# Nanobody design against a Bradyrhizobium XRE family transcriptional regulator

Target, an XRE family transcriptional regulator from Bradyrhizobium: MTIHPAIRLLIAEIEVFRGKTGMSSTAFGTLSLNDPKFVSDLHKGRTPSLSTMDKVRAFMQANDRAPSEHAGAA

Starting nanobody, numbered sequentially along the chain: QVQLVESGGGLVQAGGSLRLSCAASGFTLSRYSMHWYRQAPGKEREWVAAIISGTGSTHYADSVKGRFTISRDNAKNTVYLQMNSLKPEDTAVYYCNVEVFVGGDGDDDYWGQGTQVTVSS

The two are predicted to dock like this:
């Protein structure tokens, strides 16, 4: 209820990214920010800095691959 | 004990509609983001749609956008996937999924058994 609209948008973007990639919330936090609690903390009302939000969005852009990518295929 | 049970699959002609249900027990469904996935024979599991905790905003894969609608009924603790304008390419087993924030290790990710959707041309 008290989460700022911009943070609600970031949460939605993260959840969509995790769905598409199969990544857990803990893995997302660890790989993007070395902070395994980042996603759960966002849901609890954490307000990240603009630079943190930029890092997270950049991570998602750089790692937005389709689930059809077979990492072991090569 | 957390459980997800999908239902509503079946055989339908191209252009037809189906509504899938995912009944949840053991947790309050609206507190978590819920996802639909699908898997066709010989293909990787594909993300289809999500409904987000709190806001209830909805999001879709490009391949289903405009045709599928995810929704939830909090009183019934159930998520739905309304599938319209179905295509043969939508043929798959459909699964619902939730990640619960329990602070555990590998046990926070729950899946239903799946429901088969077959779209004939």
């Amino acid at each position: 209820m008290t989460i700022h609209p911009a943070i609600r948008l970031l949460i939605a973007e993260i959840e969509v990214f995790r769905g598409k990639t199969g990544m857990s919330s803990t893995a997302f936090g660890t790989l993007s920010l070395n902070d395994p609690k980042f996603v759960s903390d966002l849901h609890k009302g954490r307000t990240p800095s603009l630079s943190t939000m930029d890092k997270v969005r950049a991570f998602m852009q750089a790692n937005d691959r389709a689930p059809s990518e077979h990492a072991g295929a090569a | 004990q957390v459980q997800l049970v999908e239902s509503g699959g079946g055989l339908v002609q191209a252009g037809g509609s189906l509504r899938l249900s995912c009944a949840a027990s053991g947790f309050t469904l609206s507190r978590y983001s819920m996802h639909w996935y699908r898997q066709a024979p010989g293909k990787e599991r594909e993300w289809v749609a999500a409904i987000i905790s709190g806001t209830g905003s909805t999001h879709y894969a490009d391949s289903v956008k405009g045709r599928f609608t995810i929704s939830r009924d909090n009183a019934k603790n159930t998520v739905y996937l309304q599938m319209n304008s179905l295509k043969p390419e939508d043929t798959a087993v459909y699964y619902c999924n939730v990640e619960v924030f329990v602070g555990g290790d590998g046990d926070d990710d729950y899946w239903g058994q799946g429901t088969q959707v077959t779209v004939s041309s």

All structures and binding changes were predicted computationally, and none was confirmed by measurement.

## 1. Positions 52 and 99

The starting nanobody, the first template, received isoleucine 52 to leucine and glutamate 99 to leucine. The variant's predicted engagement with the target faded sharply. In the binder's CDR2, Ile52 had rested against the target's helical Ala12 and Glu15. In CDR3, Glu99 had formed a salt bridge with target Arg18 and hydrogen-bonded to target Ser25. Leucine could make neither polar bond, a possible reason why no reliable pose emerged, though the substitutions were not separated.

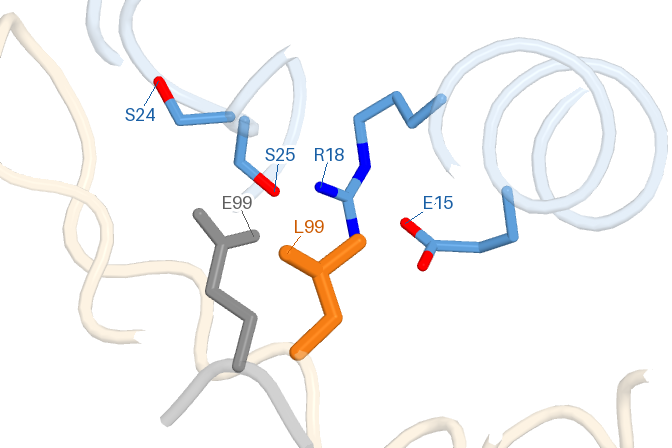
Glutamate 99 to leucine, overlaid on the earlier pose near target Arg18 and Ser25, with the old side chain gray, the new one orange and target residues blue. Here and below, any dashes link polar atoms that lie close in one sampled model; the text counts only contacts that most of the models share.

## 2. Positions 52, 53, 57 and 99

This step combined isoleucine 52 to proline, serine 53 to glycine, serine 57 to asparagine and glutamate 99 to leucine. Relative to the template, they made the nanobody a poorer predicted binder, with no dependable pose. Besides removing the polar group at 99, they deleted the Ser53 hydroxyl, which may have cost its hydrogen bond to target His43. Proline and glycine could also have reshaped CDR2.

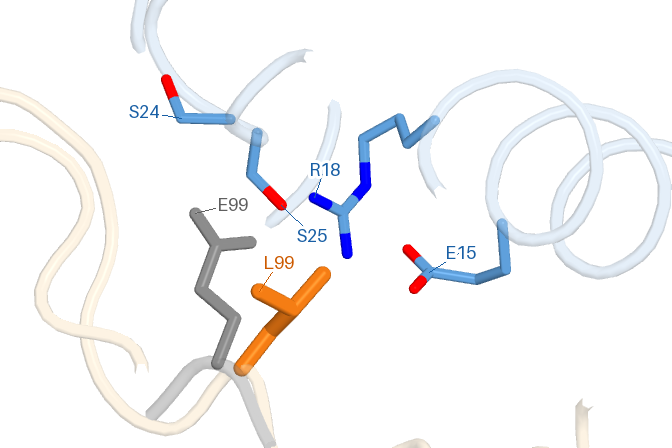
Glutamate 99 to leucine, overlaid on the earlier pose beside target Glu15, Arg18, Ser24 and Ser25.

## 3. Positions 57 and 101

The variant with serine 57 to leucine and phenylalanine 101 to asparagine was predicted to bind the target worse. Binder Ser57 had only grazed target Ala12, whereas Phe101 in CDR3 had lain against target Ser25, Ser40 and His43. Exchanging that broad ring for a small amide may explain why the complex became uncertain, although Leu57 could have contributed.

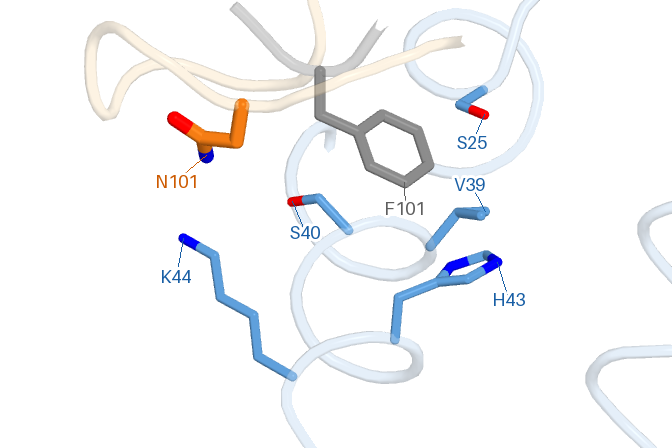
Phenylalanine 101 to asparagine, with target Ser25, Ser40 and His43.

## 4. Position 99

With glutamate 99 to tryptophan alone, the variant was predicted to lose affinity, and the template stayed. The bulky, neutral ring could not reproduce glutamate's salt bridge to target Arg18. No convincing pose was found, suggesting that nothing in this background made up for the lost polar bonds.

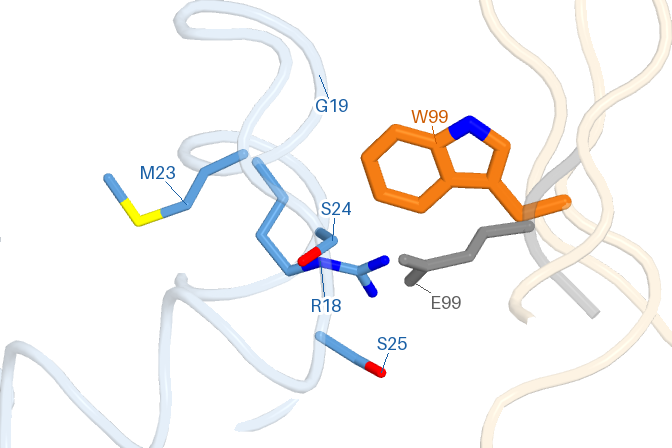
Glutamate 99 to tryptophan, with target Arg18, Met23, Ser24 and Ser25.

## 5. Positions 33 and 101

After serine 33 to arginine and phenylalanine 101 to methionine, modelled engagement weakened greatly. Binder Ser33, in CDR1, had sat against target Glu15. Arginine offered a complementary charge but may have been too long for the space, while methionine gave up the flat ring at 101. With no trustworthy pose, neither explanation could be checked.

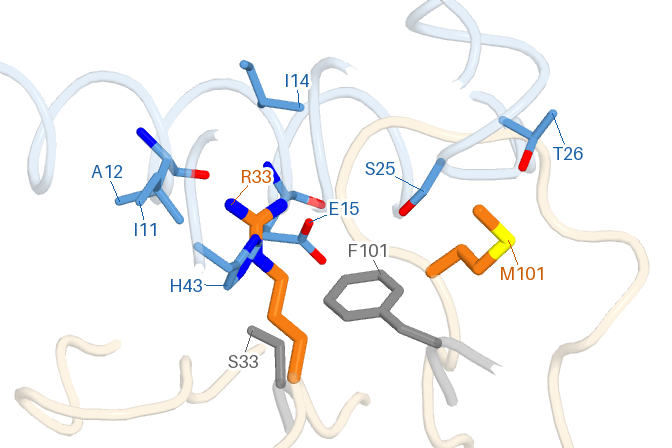
Serine 33 to arginine and phenylalanine 101 to methionine, overlaid on the earlier pose near target Glu15, Ser25 and His43.

## 6. Positions 33, 101, 108 and 109

The substitutions were serine 33 to threonine, phenylalanine 101 to tyrosine, aspartate 108 to glutamate and aspartate 109 to lysine. Together they made a far poorer predicted binder than the template, and its placement was unresolved. The changes at 33 and 101 were conservative, and neither CDR3 aspartate had held a lasting target contact, so the old contacts offered little explanation.

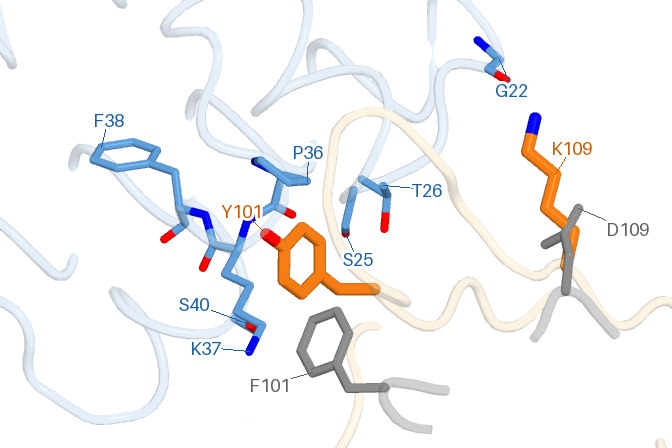
Phenylalanine 101 to tyrosine and aspartate 109 to lysine, overlaid on the earlier pose near target Gly22, Ser25 and Ser40.

## 7. Position 35

The histidine 35 to tyrosine variant was expected to bind much worse. Binder His35, in CDR1, had pressed against target Glu15. The variant had no reliable pose, perhaps because the longer ring did not fit among the neighbours it had in this template.

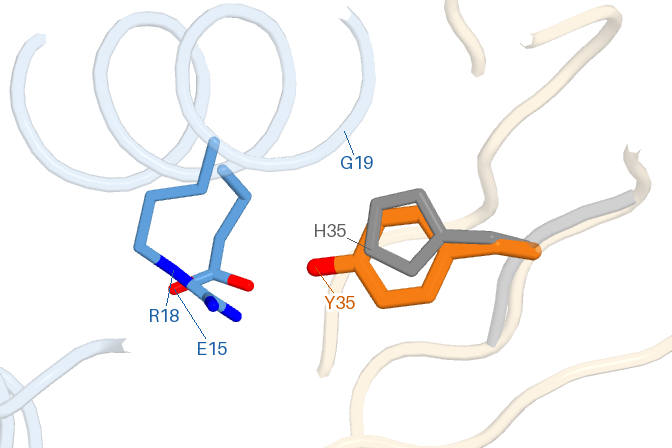
Histidine 35 to tyrosine, overlaid on the earlier pose beside target Glu15, Arg18 and Gly19.

## 8. Position 109

With aspartate 109 to arginine, the variant was predicted to gain affinity and became the template. Binder Asp109 had made no persistent target contact. Arginine reached a target loop, hydrogen-bonding to the Gly22 backbone and lying against Ser24. Its length and hydrogen-bond donors suit an exposed backbone carbonyl, though removing the aspartate may itself have helped.

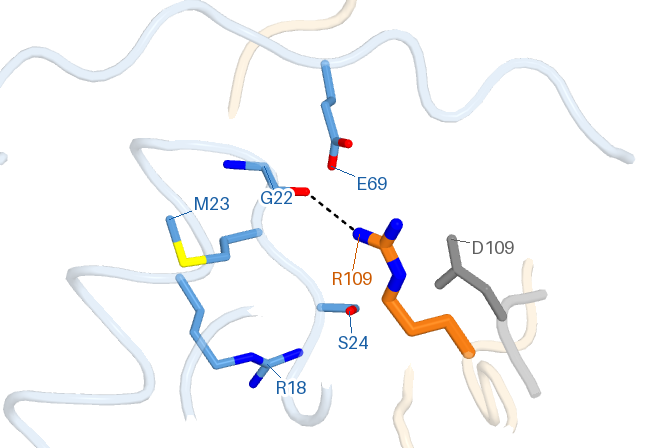
Aspartate 109 to arginine, with target Gly22, Met23 and Ser24.

## 9. Position 109

After arginine 109 to glutamate, predicted engagement remained steady, and the template kept its arginine. The contacts with target Gly22 and Ser24 disappeared, but binder Glu99 now packed against target Arg18, and binder Asp107 met target Ser25 and hydrogen-bonded to its backbone. These gains may have offset the loss.

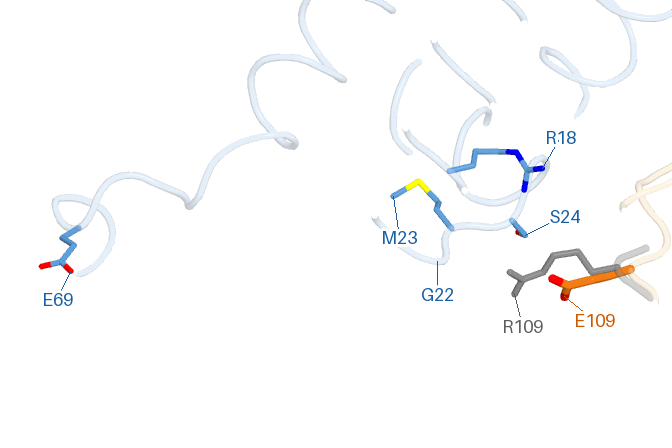
Arginine 109 to glutamate, with target Arg18, Gly22 and Ser24.

## 10. Positions 52, 53, 103 and 109

This step brought isoleucine 52 to methionine, serine 53 to phenylalanine, glycine 103 to proline and arginine 109 to serine. Relative to the template, the result was a much poorer predicted binder, without a credible pose. Binder Ser53 had by now only brushed target Ile11 and His43, and binder Gly103 had skimmed target Lys37. A large ring at 53 or a stiffer CDR3 may have interfered, but no single cause was isolated.

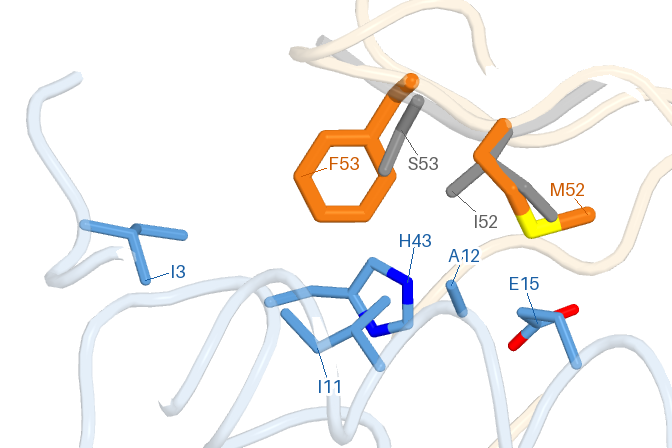
Isoleucine 52 to methionine and serine 53 to phenylalanine, overlaid on the earlier pose near target Ile11, Ala12, Glu15 and His43.

## 11. Positions 52 and 57

The variant with isoleucine 52 to methionine and serine 57 to lysine was predicted to bind worse. Binder Met52 preserved the packing against target Ala12 and Glu15, while Lys57 found no stable partner. Elsewhere, binder Ser33 lost target Glu15 and binder Thr55 lost target Arg8, suggesting a looser fit along that helix.

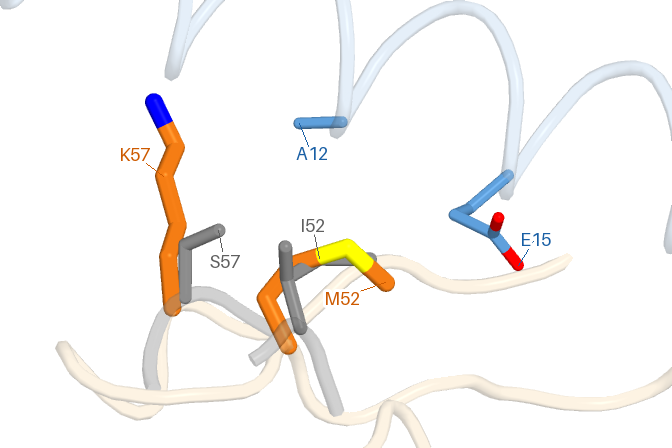
Isoleucine 52 to methionine and serine 57 to lysine, with target Ala12 and Glu15.

## 12. Position 109

With arginine 109 to lysine, the variant was predicted to lose much of its affinity, and no pose was well supported. Keeping the positive charge was apparently not enough. Loss of arginine's hold on target Gly22 and Ser24 could not explain the drop, since glutamate had given up the same contacts without penalty.

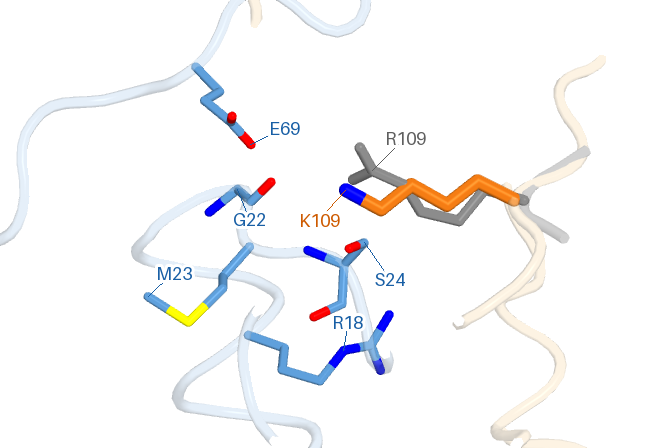
Arginine 109 to lysine, overlaid on the earlier pose beside target Arg18, Gly22 and Ser24.

## 13. Positions 53 and 106

After serine 53 to glutamate and glycine 106 to tyrosine, computed engagement intensified, and the variant became the template. The pose shifted. Binder Glu53 packed against and hydrogen-bonded to target His43, plausibly because it reached farther than serine. Binder Tyr106 made no firm contact, losing glycine's backbone hydrogen bond to target Thr26. Binder Asp105 gained a salt bridge with target Lys44, though it also neared the like-charged target Asp41. The benefit could not be assigned to either substitution alone.

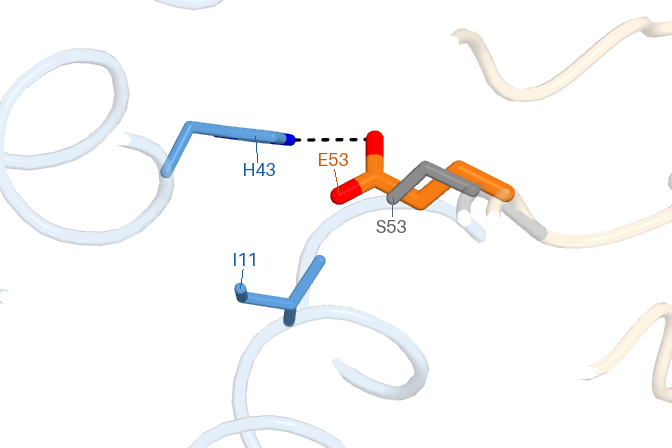
Serine 53 to glutamate, with target Ile11 and His43.

## 14. Positions 33, 35, 101 and 104

The substitutions were serine 33 to arginine, histidine 35 to arginine, phenylalanine 101 to histidine and glycine 104 to leucine. They made a far poorer predicted binder than the template, with no settled pose. Binder Ser33 and His35 had both met target Glu15, the histidine now through a hydrogen bond, and paired arginines may have crowded that site and repelled target Arg18. The packing of binder Phe101 was also at stake, whereas Gly104 had no regular contact to lose.

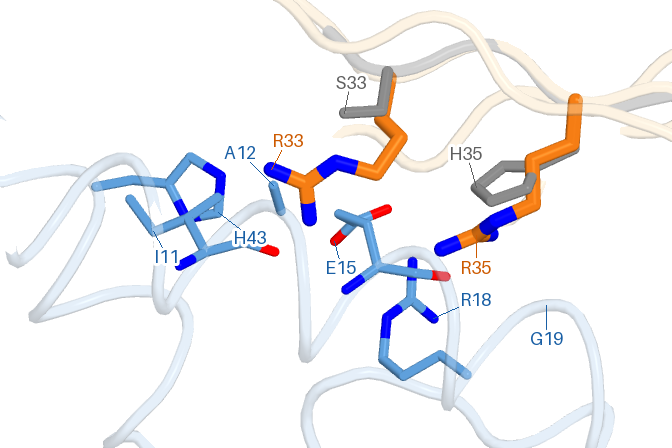
Serine 33 to arginine and histidine 35 to arginine, overlaid on the earlier pose near target Glu15, Arg18 and Gly19.

## 15. Position 109

The arginine 109 to alanine variant was expected to bind about equally well and was not carried forward. Alanine gave up the contacts with target Gly22 and Ser24 but also removed a positive charge near target Arg18. Binder Tyr106 gained packing against target Thr26, while framework Tyr37 lost target Gly19. The changes appeared to cancel, again suggesting that the arginine was dispensable.

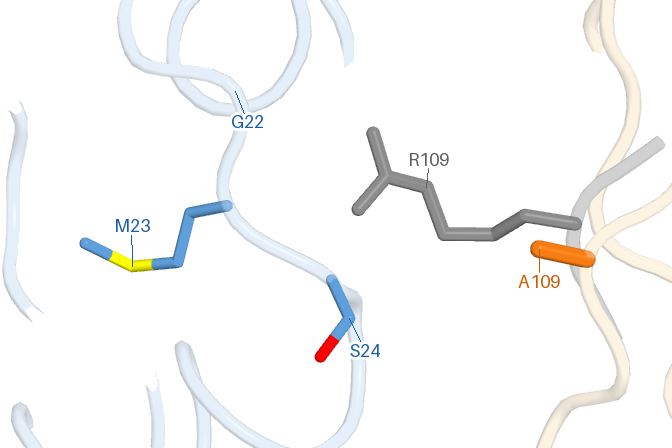
Arginine 109 to alanine, with target Gly22, Met23 and Ser24.

## 16. Position 33

With serine 33 to isoleucine, the variant was predicted to lose affinity heavily and could not be placed reliably. Binder Ser33 had lain against target Glu15, and a larger side chain with no hydroxyl was probably a poor neighbour for that carboxylate.

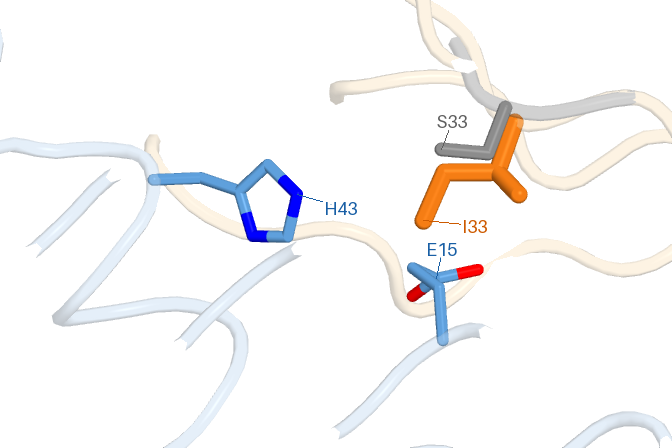
Serine 33 to isoleucine, overlaid on the earlier pose beside target Glu15 and His43.

## 17. Positions 33, 35, 55 and 99

This step combined serine 33 to threonine, histidine 35 to tyrosine, threonine 55 to glutamate and glutamate 99 to tryptophan. Predicted engagement intensified greatly, and the variant became the template.

In a shifted pose, binder Thr33 added a hydrogen bond to its packing against target Glu15. Binder Tyr35 hydrogen-bonded to that residue's backbone and lay over both it and target Gly19, whose lack of a side chain leaves room for a ring. Binder Glu55 kept the packing against target Arg8 and added a salt bridge.

Binder Trp99 gave up the bonds to target Arg18 and Ser25 and covered the target's Gly22, Met23 and Ser24 loop. Binder Asp107 took over the Arg18 salt bridge and met target Ser24, and binder Tyr106 reached target Thr26. Meanwhile, binder Ile52 left target Ala12, and binder Phe101 left target Ser25 and Ser40.

Tyr35 and Trp99 had each fared worse alone in the starting nanobody, so their fit probably depended on the accompanying substitutions or the newer template.

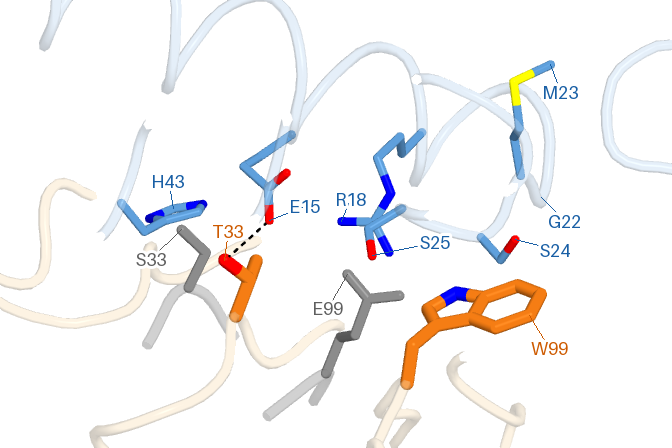
Glutamate 99 to tryptophan and serine 33 to threonine, with target Glu15, Arg18, Gly22, Met23 and Ser24.

## 18. Positions 104 and 105

Relative to the template, glycine 104 to arginine and aspartate 105 to glutamine made an equivalent predicted binder, which was not adopted. Binder position 104 still had no steady partner. Binder Asp105 had been in slight contact with target Thr26, and Gln105 formed a backbone hydrogen bond to it, as did binder Asp107. These additions brought no clear benefit.

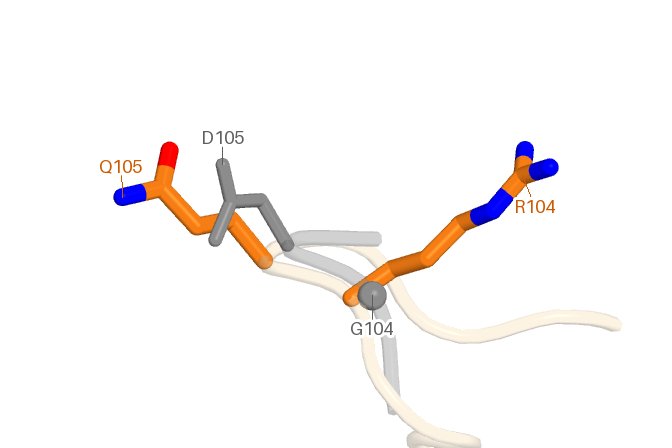
Glycine 104 to arginine and aspartate 105 to glutamine, with no target residue close enough to be drawn.

## The final design and the target's preferences

The best design came from step 17 and was predicted to bind far better than the start, with a confidently modelled interface. It carried Thr33, Tyr35, Glu53, Glu55, Trp99, Tyr106 and Arg109.

Final sequence: QVQLVESGGGLVQAGGSLRLSCAASGFTLSRYTMYWYRQAPGKEREWVAAIIEGEGSTHYADSVKGRFTISRDNAKNTVYLQMNSLKPEDTAVYYCNVWVFVGGDYDDRYWGQGTQVTVSS

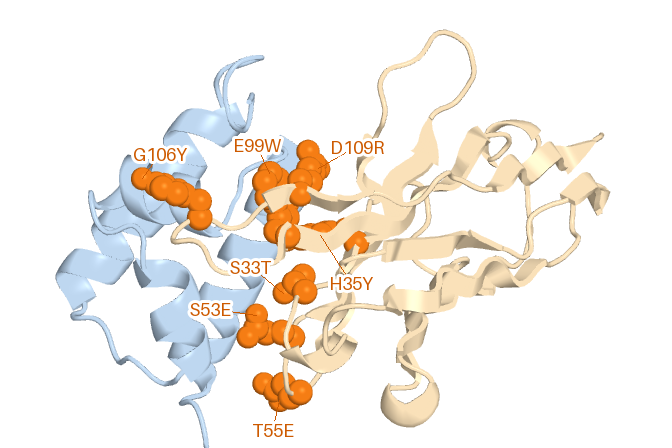
The final complex, with the target pale blue, the binder pale orange and side chains that differ from the start as orange spheres.

Along the target helix from Arg8 to Lys20, the predictions favored a small hydroxyl side chain at binder position 33 for target Glu15, and aromatic rings at binder 35, 37 and 47 around target Gly19. Binder Ile52 packed against target Glu15, and binder Trp47 and His59 against target Val16. Acidic residues at binder 55 and 107 paired with target Arg8 and Arg18, with Asp107 also hydrogen-bonding to target Ser25 and Thr26. Binder Tyr106 leaned on Thr26, and binder Glu53 on target His43, despite lying near the like-charged target Glu15. Tryptophan at binder 99 suited the target's Gly22 to Ser24 loop, but was favored only in a design where Asp107 supplied the Arg18 salt bridge.

The predictions disfavored isoleucine at binder 33, lysine at 109, and dropping Glu99 with no replacement partner for target Arg18. Variants with arginine at 33 or without Phe101 also fared worse, though always alongside other changes. Above all, the predictions favored the rings at 35 and 99 as part of a combination, and neither on its own in the starting nanobody.